Scientist: The target is an EGF-like domain-containing protein from Rhabditida, and the chain shown may be only one domain of it. The binder is a nanobody. Each chain is numbered sequentially from its first residue.

Target sequence: MGQRSSNTCTPEWQRLCRLENKKCHVDDEDVPQCGSCIEDHHPINGTCQPVQNGGNCADPAKNNCDVNAECIDVHPGHHFCTCKVGYIGDGMRCDGR

Starting binder, our first template: QVQLVESGGGLVQAGGSLRLSCTASGRTSSIAVMAWFRQAPGKEREFLATVQWKNGNTYYMDSVKGRFTISRDKGKNTVYLQMDSLKPEDTAVYYCTAITVYRGVDYYWGQGTQVTVSS

Modelled complex:
């Protein structure tokens, strides 16, 4: 019990997130959340789907996001780029600090 | 954590209008995008419109373009969906979502608000 915290990604949290093909992380309020997609999956229409299911983020010809940006498929024909923490820009160009 | 509360749903006659609101609370500084989705009974969830939080840029699905308008008020942490020329096929539960970027990408969903368009 002393080794566990309600503010960590326990094995149970990790299992729950895997049901949605997501990894567990601790959000900005130190609360576990299912956020980033697991390997070989990408967010499309608010769910984590295999990269084989398409989307602009999985297509190198359509993914115009900076390497330092998150690419998010809002739906299969429209993606959004936003700079990762520590970078500033419009998502298609992200400059470090 | 971000909490989202939708309001403004209800019953409206075809051809009418409704304005939906969605207010974000909690740690809202990491919000990058807000969006509206809907889900009719027996159908998959459908994306409708989105607004980028910092610059106000919008994008609409063709099915609602010209009839629906998304807007935001950063000072109130609120996104709106103005729905005009409503049709019975617009009947659905409408969901607000916020996409945050912090230590990863997180999606937050409201509980939804029912919109019913009578013929």
């Amino acid at each position: 019990m002393g080794q566990r915290s309600s503010n960590t990604c326990t094995p149970e949290w990790q299992r729950l997130c895997r049901l949605e093909n997501k990894k567990c992380h601790v959000d900005d309020e130190d609360v576990p959340q299912c956020g980033s997609c697991i390997e070989d999956h990408h967010p499309i229409n608010g769910t984590c789907q295999p990269v084989q299911n398409g989307g602009n983020c999985a297509d190198p010809a359509k993914n115009n996001c900076d390497v330092n940006a998150e690419c998010i498929d809002v739906h299969p024909g429209h993606h959004f780029c936003t700079c990762k923490v520590g970078y500033i820009g419009d998502g298609m160009r992200c400059d470090g600090r | 954590q971000v909490q989202l509360v939708e309001s403004g749903g209800g019953l409206v006659q075809a051809g009418g209008s409704l304005r939906l609101s969605c207010t974000a609370s909690g740690r809202t500084s990491s919000i990058a995008v807000m969006a509206w989705f809907r889900q009719a009974p027996g159908k998959e969830r459908e994306f409708l419109a989105t607004v980028q939080w910092k610059n106000g840029n919008t994008y609409y699905m063709d099915s609602v373009k010209g009839r629906f308008t998304i807007s935001r008020d950063k000072g109130k942490n609120t996104v709106y969906l103005q729905m005009d020329s409503l049709k019975p096929e617009d009947t659905a539960v409408y969901y607000c979502t916020a996409i945050t970027v912090y230590r990863g990408v997180d999606y937050y969903w409201g509980q939804g608000t029912q919109v019913t368009v009578s013929s």

What does the site look like?

Colleague: In the model, one part of the target's surface is acidic, with Asp27, Asp28, Glu29 and Asp30 near His25. Another is more hydrophobic and aromatic, with Ile72, Val74, His75, His78 and Phe80, and Pro43 and Gly46 form a further patch. The binder's CDR1 and CDR2 mostly meet the hydrophobic part, although CDR1's Arg27 reaches the acids. CDR3 spans the rest. Everything here, structures and binding effects alike, is computed; no experimental measurement was used.

Scientist: First round, a pair: tyrosine 59 to asparagine in CDR2 and arginine 103 to tryptophan in CDR3. Statement: the pair would impair recognition of the target. True?

Colleague: True, predicted recognition is impaired, and the template stays. In the template, Tyr59 lies against the target's His78, while Arg103 forms a salt bridge with Asp30 and hydrogen-bonds to the backbone of Asp27. The model gives no reliable placement for the variant, so its new contacts can't be read. Losing a positive charge beside acidic residues may contribute, but the swaps aren't separated.

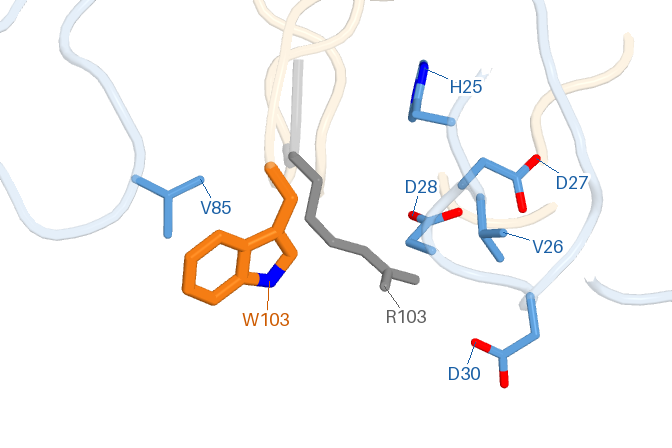
Arginine 103 to tryptophan, the variant laid onto the earlier design's pose: old side chain gray, new one orange, and the target's His25, Val26, Asp27, Asp28, Asp30 and Val85 blue. Here and below, any dashes link polar atoms that lie close in one sampled model; some don't hold up in repeat predictions, and the text doesn't count them.

Scientist: Next, arginine 27 to tyrosine in CDR1 with tyrosine 59 to arginine in CDR2. Any binding penalty?

Colleague: None predicted, and no bonus either; the template is kept. Arg27 starts with a salt bridge to Glu29 and a hydrogen bond to the backbone of Asp28, and Tyr27 holds no lasting contact. Arg59 trades His78 for Phe80 and a hydrogen bond to the backbone of His79. The whole pose shifts, bringing Val33 to Ile72, Phe37 to His75 and Ile99 to Val74. These gains may offset what Arg27 gave.

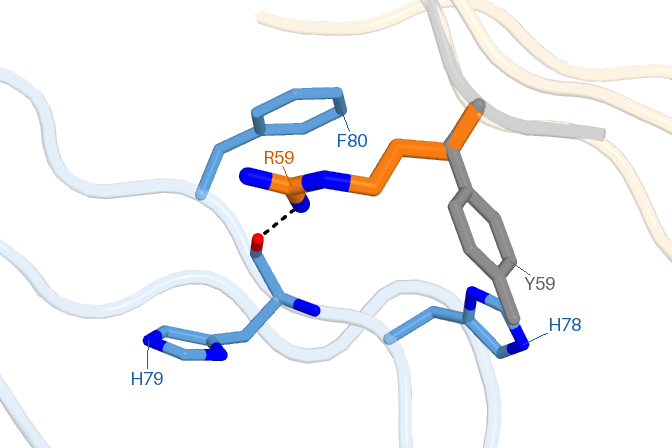
Tyrosine 59 to arginine, with the old binder laid onto the new pose, near the target's His78, His79 and Phe80.

Scientist: Verdict on valine 101 to leucine, in CDR3?

Colleague: Detrimental, by prediction, so the template is unchanged. Val101 rests against the target's Glu70, and so does Leu101. The differences are in its neighbours: Ile99 gains Val74, but Arg27 loses its packing on Asp28 and Val105 its contact with Glu70. The longer side chain may be crowding a tight spot.

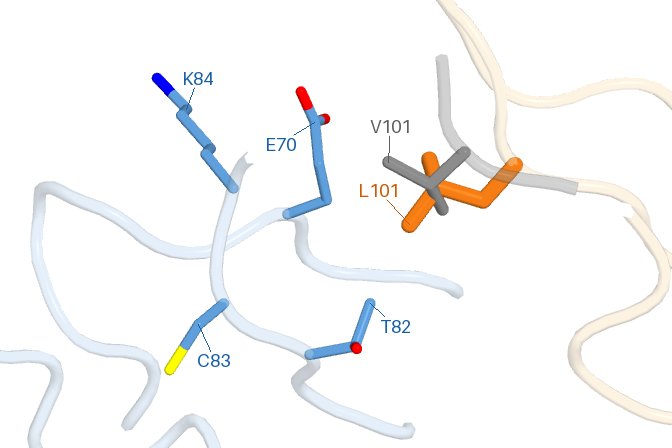
Valine 101 to leucine, near the target's Glu70, Thr82, Cys83 and Lys84.

Scientist: Would you be able to tell me whether aspartate 106 to asparagine, also in CDR3, damages the interface?

Colleague: Yes, predicted binding suffers, and the template remains. Asp106 hydrogen-bonds to the target's His25. Asn106 is almost the same size but uncharged, and it sits against Gly35 instead. The negative charge probably suits the histidine better than a neutral amide does.

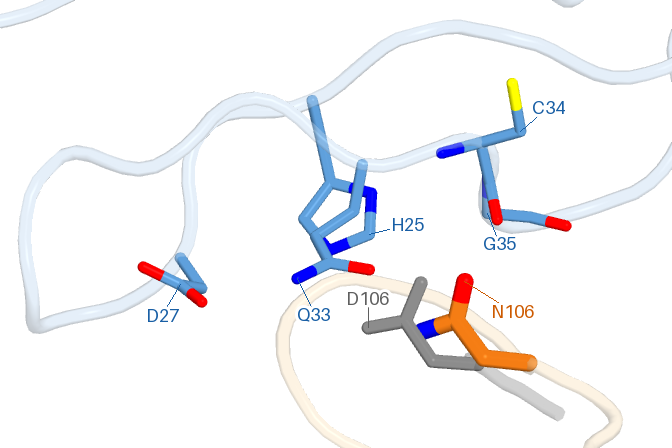
Aspartate 106 to asparagine, near the target's His25, Asp27, Gln33, Cys34 and Gly35.

Scientist: Stay there, but pair valine 105 to proline with aspartate 106 to tyrosine. Tag the variant: better, worse or tie.

Colleague: Worse, according to the model; no change of template. Val105 covers Glu70 and Ile72, and Asp106 bonds to His25. The variant's pose is too uncertain to show what replaces those contacts. Proline's rigidity or the lost carboxylate could each be at fault, and this round can't say which.

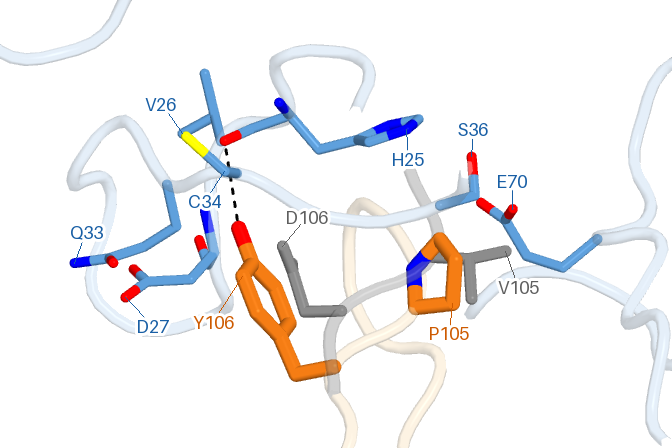
Aspartate 106 to tyrosine and valine 105 to proline, near the target's His25, Val26, Asp27, Gln33, Cys34, Ser36 and Glu70.

Scientist: Now aspartate 106 to phenylalanine, by itself. Statement: it would impair recognition of the target. True?

Colleague: True, the prediction is impaired recognition, and the template holds. Phe106 actually touches more of the target than Asp106 does, lying against His25, Gln33, Cys34 and Gly35, but the hydrogen bond to His25 is gone. As with asparagine, the missing carboxylate is the likely reason; extra surface doesn't make up for it.

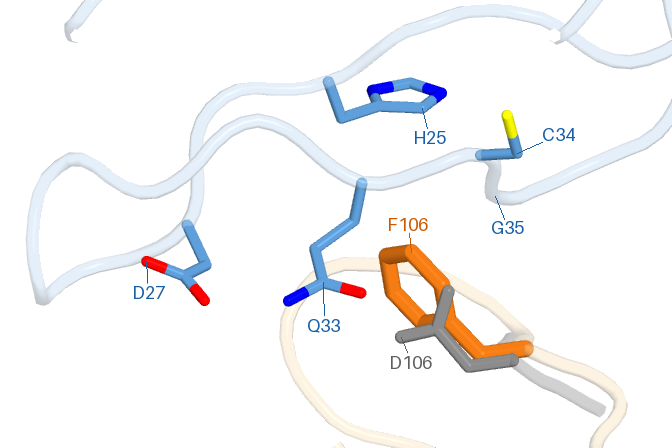
Aspartate 106 to phenylalanine, near the target's His25, Asp27, Gln33, Cys34 and Gly35.

Scientist: Valine 33 to alanine in CDR1, together with tyrosine 108 to isoleucine in CDR3. Any binding penalty?

Colleague: None expected, and no bonus; the template stays. Ala33 still touches Phe80, as Val33 does. Residue 108 is marginal either way: Tyr108 grazes Asp27 and Gln33, Ile108 grazes Asn45. The pose shifts, so Ile99 gains Val74 and the backbone of Trp109 hydrogen-bonds to Asn45, while Arg27 loses its packing on Asp28. Small gains and losses seem to cancel.

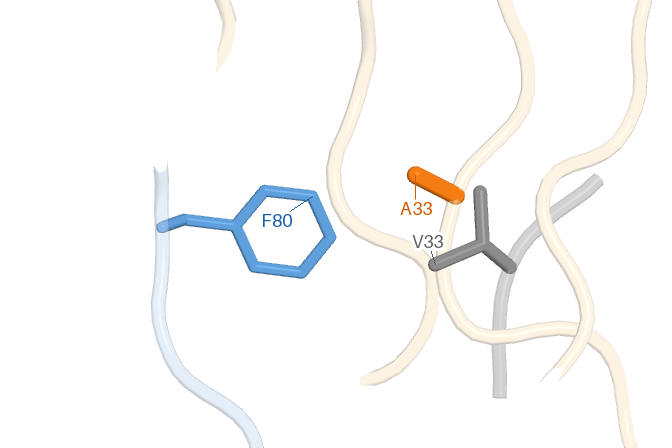
Valine 33 to alanine, near the target's Phe80.

Scientist: Verdict on arginine 27 to asparagine in CDR1 plus valine 105 to isoleucine in CDR3?

Colleague: Detrimental in the predictions, so the template is kept. Ile105 keeps Val105's contacts with Glu70 and Ile72. Asn27 holds nothing steadily, where Arg27 had its salt bridge to Glu29 and its bond to Asp28's backbone. Suspicion falls on the lost positive charge, though the swaps were only tried together.

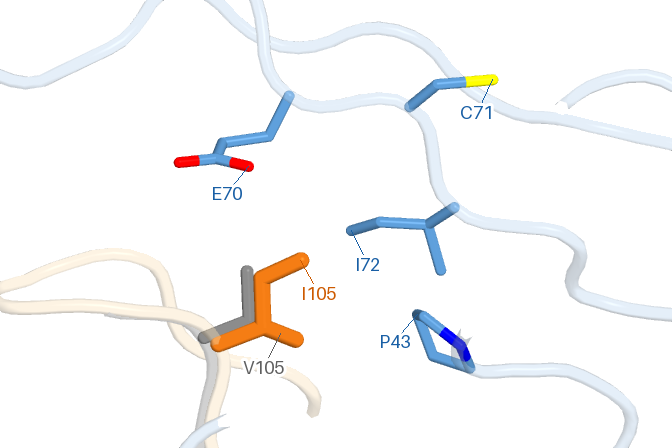
Valine 105 to isoleucine, near the target's Pro43, Glu70, Cys71 and Ile72.

Scientist: Would you be able to tell me whether tyrosine 107 to valine, in CDR3, damages the interface?

Colleague: No, it likely benefits binding, and by a large predicted margin. The valine variant becomes the template. Both side chains rest against Pro43 and Gly46. With valine, Val33 also reaches Val74, Phe37 reaches Gly46 and Ile99 reaches Pro43, while Arg27 loses its packing on Asp28. A smaller hydrophobic residue probably lets the surrounding side chains come closer.

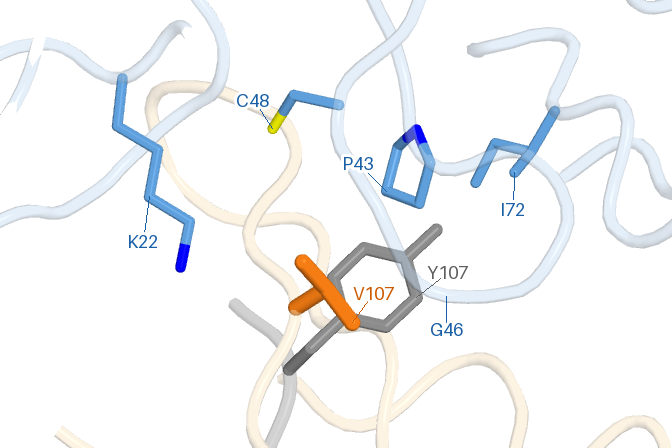
Tyrosine 107 to valine, near the target's Lys22, Pro43, Gly46, Cys48 and Ile72.

Scientist: On that template, tyrosine 59 to tryptophan in CDR2 and tyrosine 102 to glycine in CDR3. Better, worse or tie?

Colleague: Better, as predicted, and the pair is carried forward. Trp59 covers His75 as well as the His78 that Tyr59 touched. Tyr102, which lies against Val85 in this template, becomes a glycine that only grazes it. The broader aromatic surface beside two histidines is a plausible source of the gain, but glycine's share is unknown.

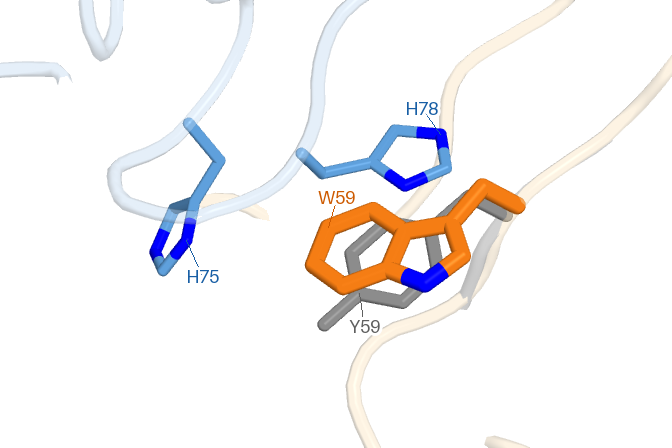
Tyrosine 59 to tryptophan, near the target's His75 and His78.

Scientist: Glutamine 52 to glutamate in CDR2, with aspartate 106 to glutamate in CDR3. Statement: the pair would impair recognition of the target. True?

Colleague: True, and the predicted impairment is large; the template stands. Gln52 lies against Phe80 and hydrogen-bonds to the backbone of Cys81; Glu52 keeps only Phe80. Asp106 now bonds to Ser36 rather than His25, and Glu106 gives that up for packing on Gly35. Either loss could matter, and this pair can't divide the blame.

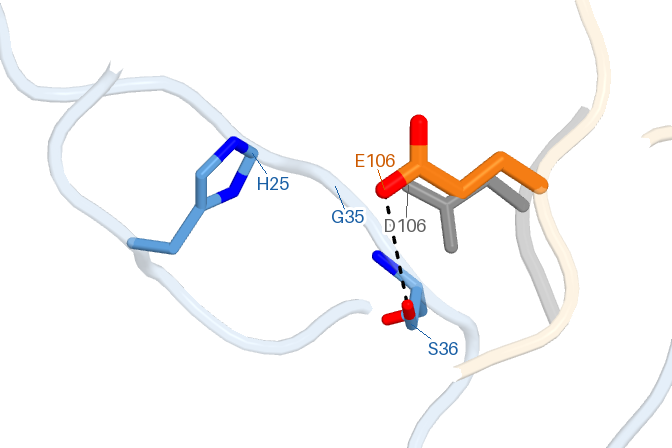
Aspartate 106 to glutamate, near the target's His25, Gly35 and Ser36.

Scientist: Then take glutamine 52 to glutamate alone. Any binding penalty?

Colleague: Yes, a large one is predicted, and the template is unchanged. Glu52 loses the bond to Cys81's backbone and merely grazes Phe80, and Phe37 comes away from Gly46. A negative charge seems a poor replacement for a neutral amide here. This swap is enough to account for a heavy loss in the previous pair, without clearing glutamate 106.

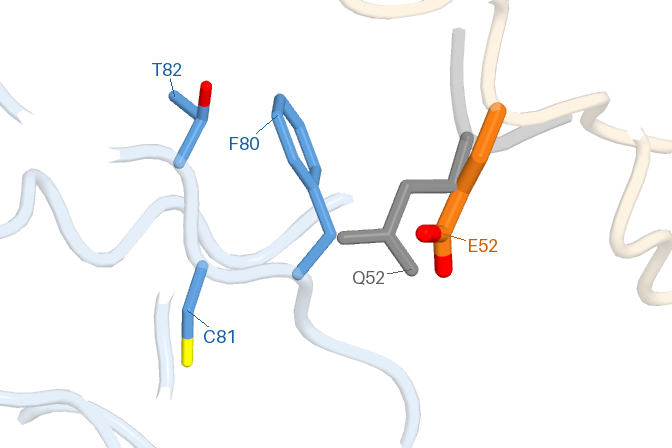
Glutamine 52 to glutamate, near the target's Phe80, Cys81 and Thr82.

Scientist: Back to CDR3. Verdict on valine 107 to alanine?

Colleague: Detrimental, and heavily so in the predictions; valine stays in the template. Val107 sits firmly against Pro43 and Gly46, whereas Ala107 only grazes them, and Phe37 loses Gly46 too. Alanine is probably too small to fill the space.

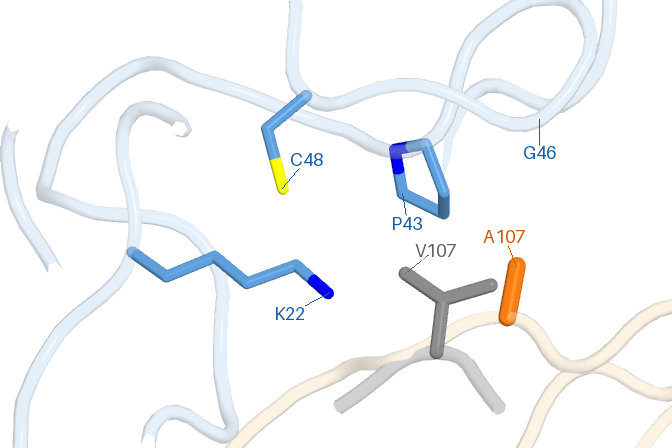
Valine 107 to alanine, near the target's Lys22, Pro43, Gly46 and Cys48.

Scientist: Valine 105 to leucine and aspartate 106 to glutamate, neighbours in CDR3. Would you be able to tell me whether they damage the interface?

Colleague: No, they likely benefit binding, and the pair joins the template. Residue 105 keeps its backbone-to-backbone hydrogen bond with Cys37. Its side chain moves from Pro43 and Glu70 to His42, Pro43 and Ile72. Glu106 loses the bond to Ser36 but lies against Gly35 and Ser36. Elsewhere, Val101 swaps Thr82 for Ile72, Ala32 loses Thr82, and Lys54 loses its bond to Gly89's backbone. Leucine's larger hydrophobic surface may outweigh those losses, though the credit belongs to the pair.

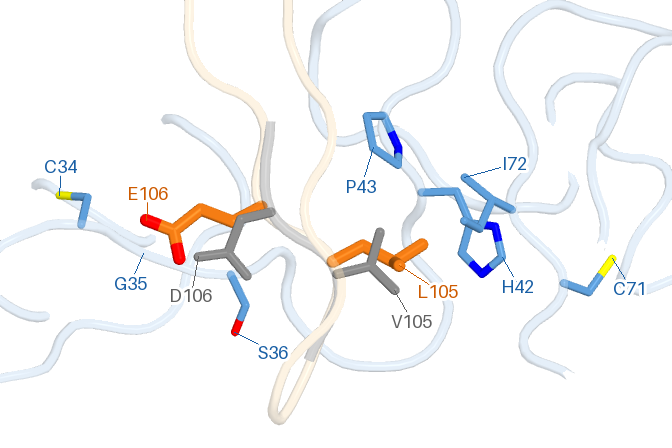
Valine 105 to leucine and aspartate 106 to glutamate, near the target's Cys34, Gly35, Ser36, His42, Pro43, Cys71 and Ile72.

Scientist: Arginine 27 to lysine in CDR1, plus valine 51 to glutamate in CDR2. Better, worse or tie?

Colleague: A tie, by prediction, so the template is kept. Arg27 now pairs with Asp28, and Lys27 keeps that salt bridge, presumably because it carries the same charge. Residue 51 grazes Phe80 before and after. Val101 loses Ile72, at no clear predicted cost.

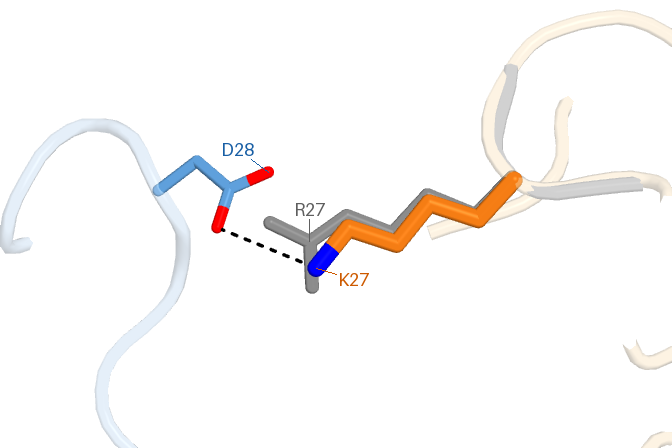
Arginine 27 to lysine, near the target's Asp28.

Scientist: Two in CDR1: arginine 27 to phenylalanine and alanine 32 to leucine. Statement: they would impair recognition of the target. True?

Colleague: True, with a large predicted impairment; the template remains. Arg27 has its salt bridge to Asp28, and Ala32 just grazes Ile72 and Thr82. The variant has no dependable pose, so the contacts don't explain the size of the drop. The lost charge and the added bulk are both candidates.

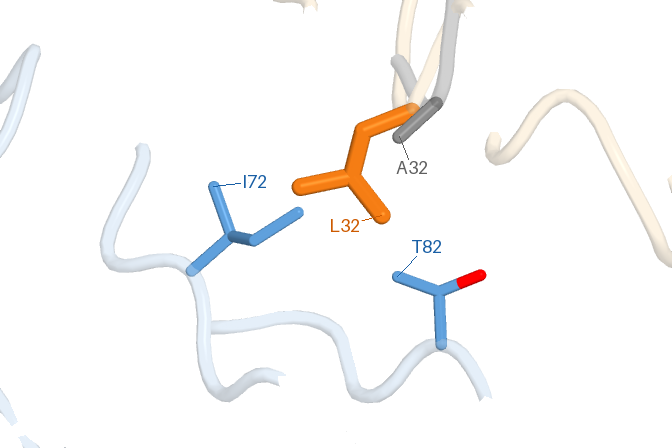
Alanine 32 to leucine, the variant laid onto the earlier design's pose, near the target's Ile72 and Thr82.

Scientist: Threonine 50 to valine in CDR2 with isoleucine 99 to tyrosine in CDR3. Any binding penalty?

Colleague: Yes, a large predicted one, and the template is not replaced. Val50 keeps Phe80 and adds Val74. Tyr99 keeps Ile72 and gains a hydrogen bond to Gly46's backbone, but leaves Pro43. Around them, Phe37 loses Gly46, Val101 trades Ile72 for Thr82, and Leu105 loses its backbone bond with Cys37. The bulkier tyrosine may be pushing CDR3 out of place, though the pair isn't separated.

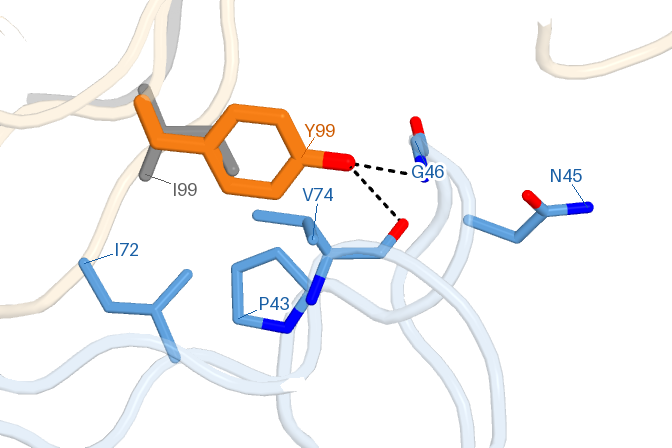
Isoleucine 99 to tyrosine, near the target's Pro43, Asn45, Gly46, Ile72 and Val74.

Scientist: So which design is the overall best?

Colleague: The one set by leucine 105 and glutamate 106. It also carries tryptophan 59, glycine 102 and valine 107, and it is predicted to be far better than the starting binder.

Final binder: QVQLVESGGGLVQAGGSLRLSCTASGRTSSIAVMAWFRQAPGKEREFLATVQWKNGNTWYMDSVKGRFTISRDKGKNTVYLQMDSLKPEDTAVYYCTAITVGRGLEVYWGQGTQVTVSS

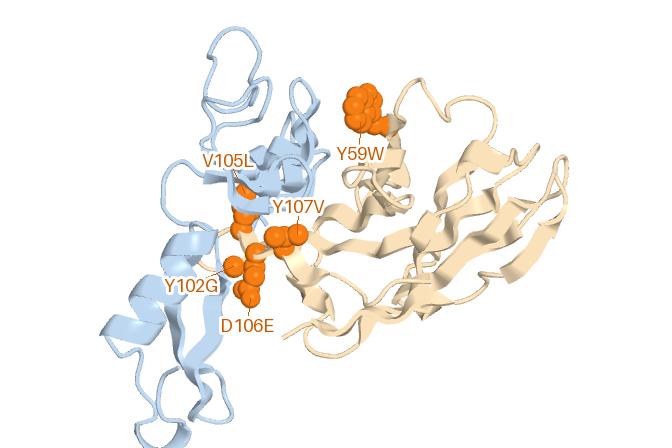
The whole final complex, target pale blue and binder pale orange, with the side chains that differ from the start as orange spheres.

Scientist: What does this target want from a binder?

Colleague: The predictions favor a compact, hydrophobic CDR3 core. Position 107 gives the clearest lesson: valine suits Pro43 and Gly46, tyrosine does less well, and alanine is too small. Leucine at 105 looks good over His42, Pro43 and Ile72, though it was tested only with glutamate 106. Keep valine at 101, since leucine is predicted to be worse, and be wary of tyrosine at 99, where isoleucine meets Pro43 and Ile72.

At 106, keep an acid. Asparagine and phenylalanine each lose on their own, while glutamate does well beside leucine 105.

In CDR2, keep glutamine at 52 for Phe80 and the backbone of Cys81, and avoid glutamate there. Position 59 favors a broad aromatic such as tryptophan against His75 and His78, with the caveat that glycine 102 arrived with it.

In CDR1, a positive charge at 27 is the safer choice near Asp28. Lysine holds steady, and asparagine and phenylalanine appear only in losing pairs. Still, tyrosine tied in a shifted pose, so that charge may not be essential.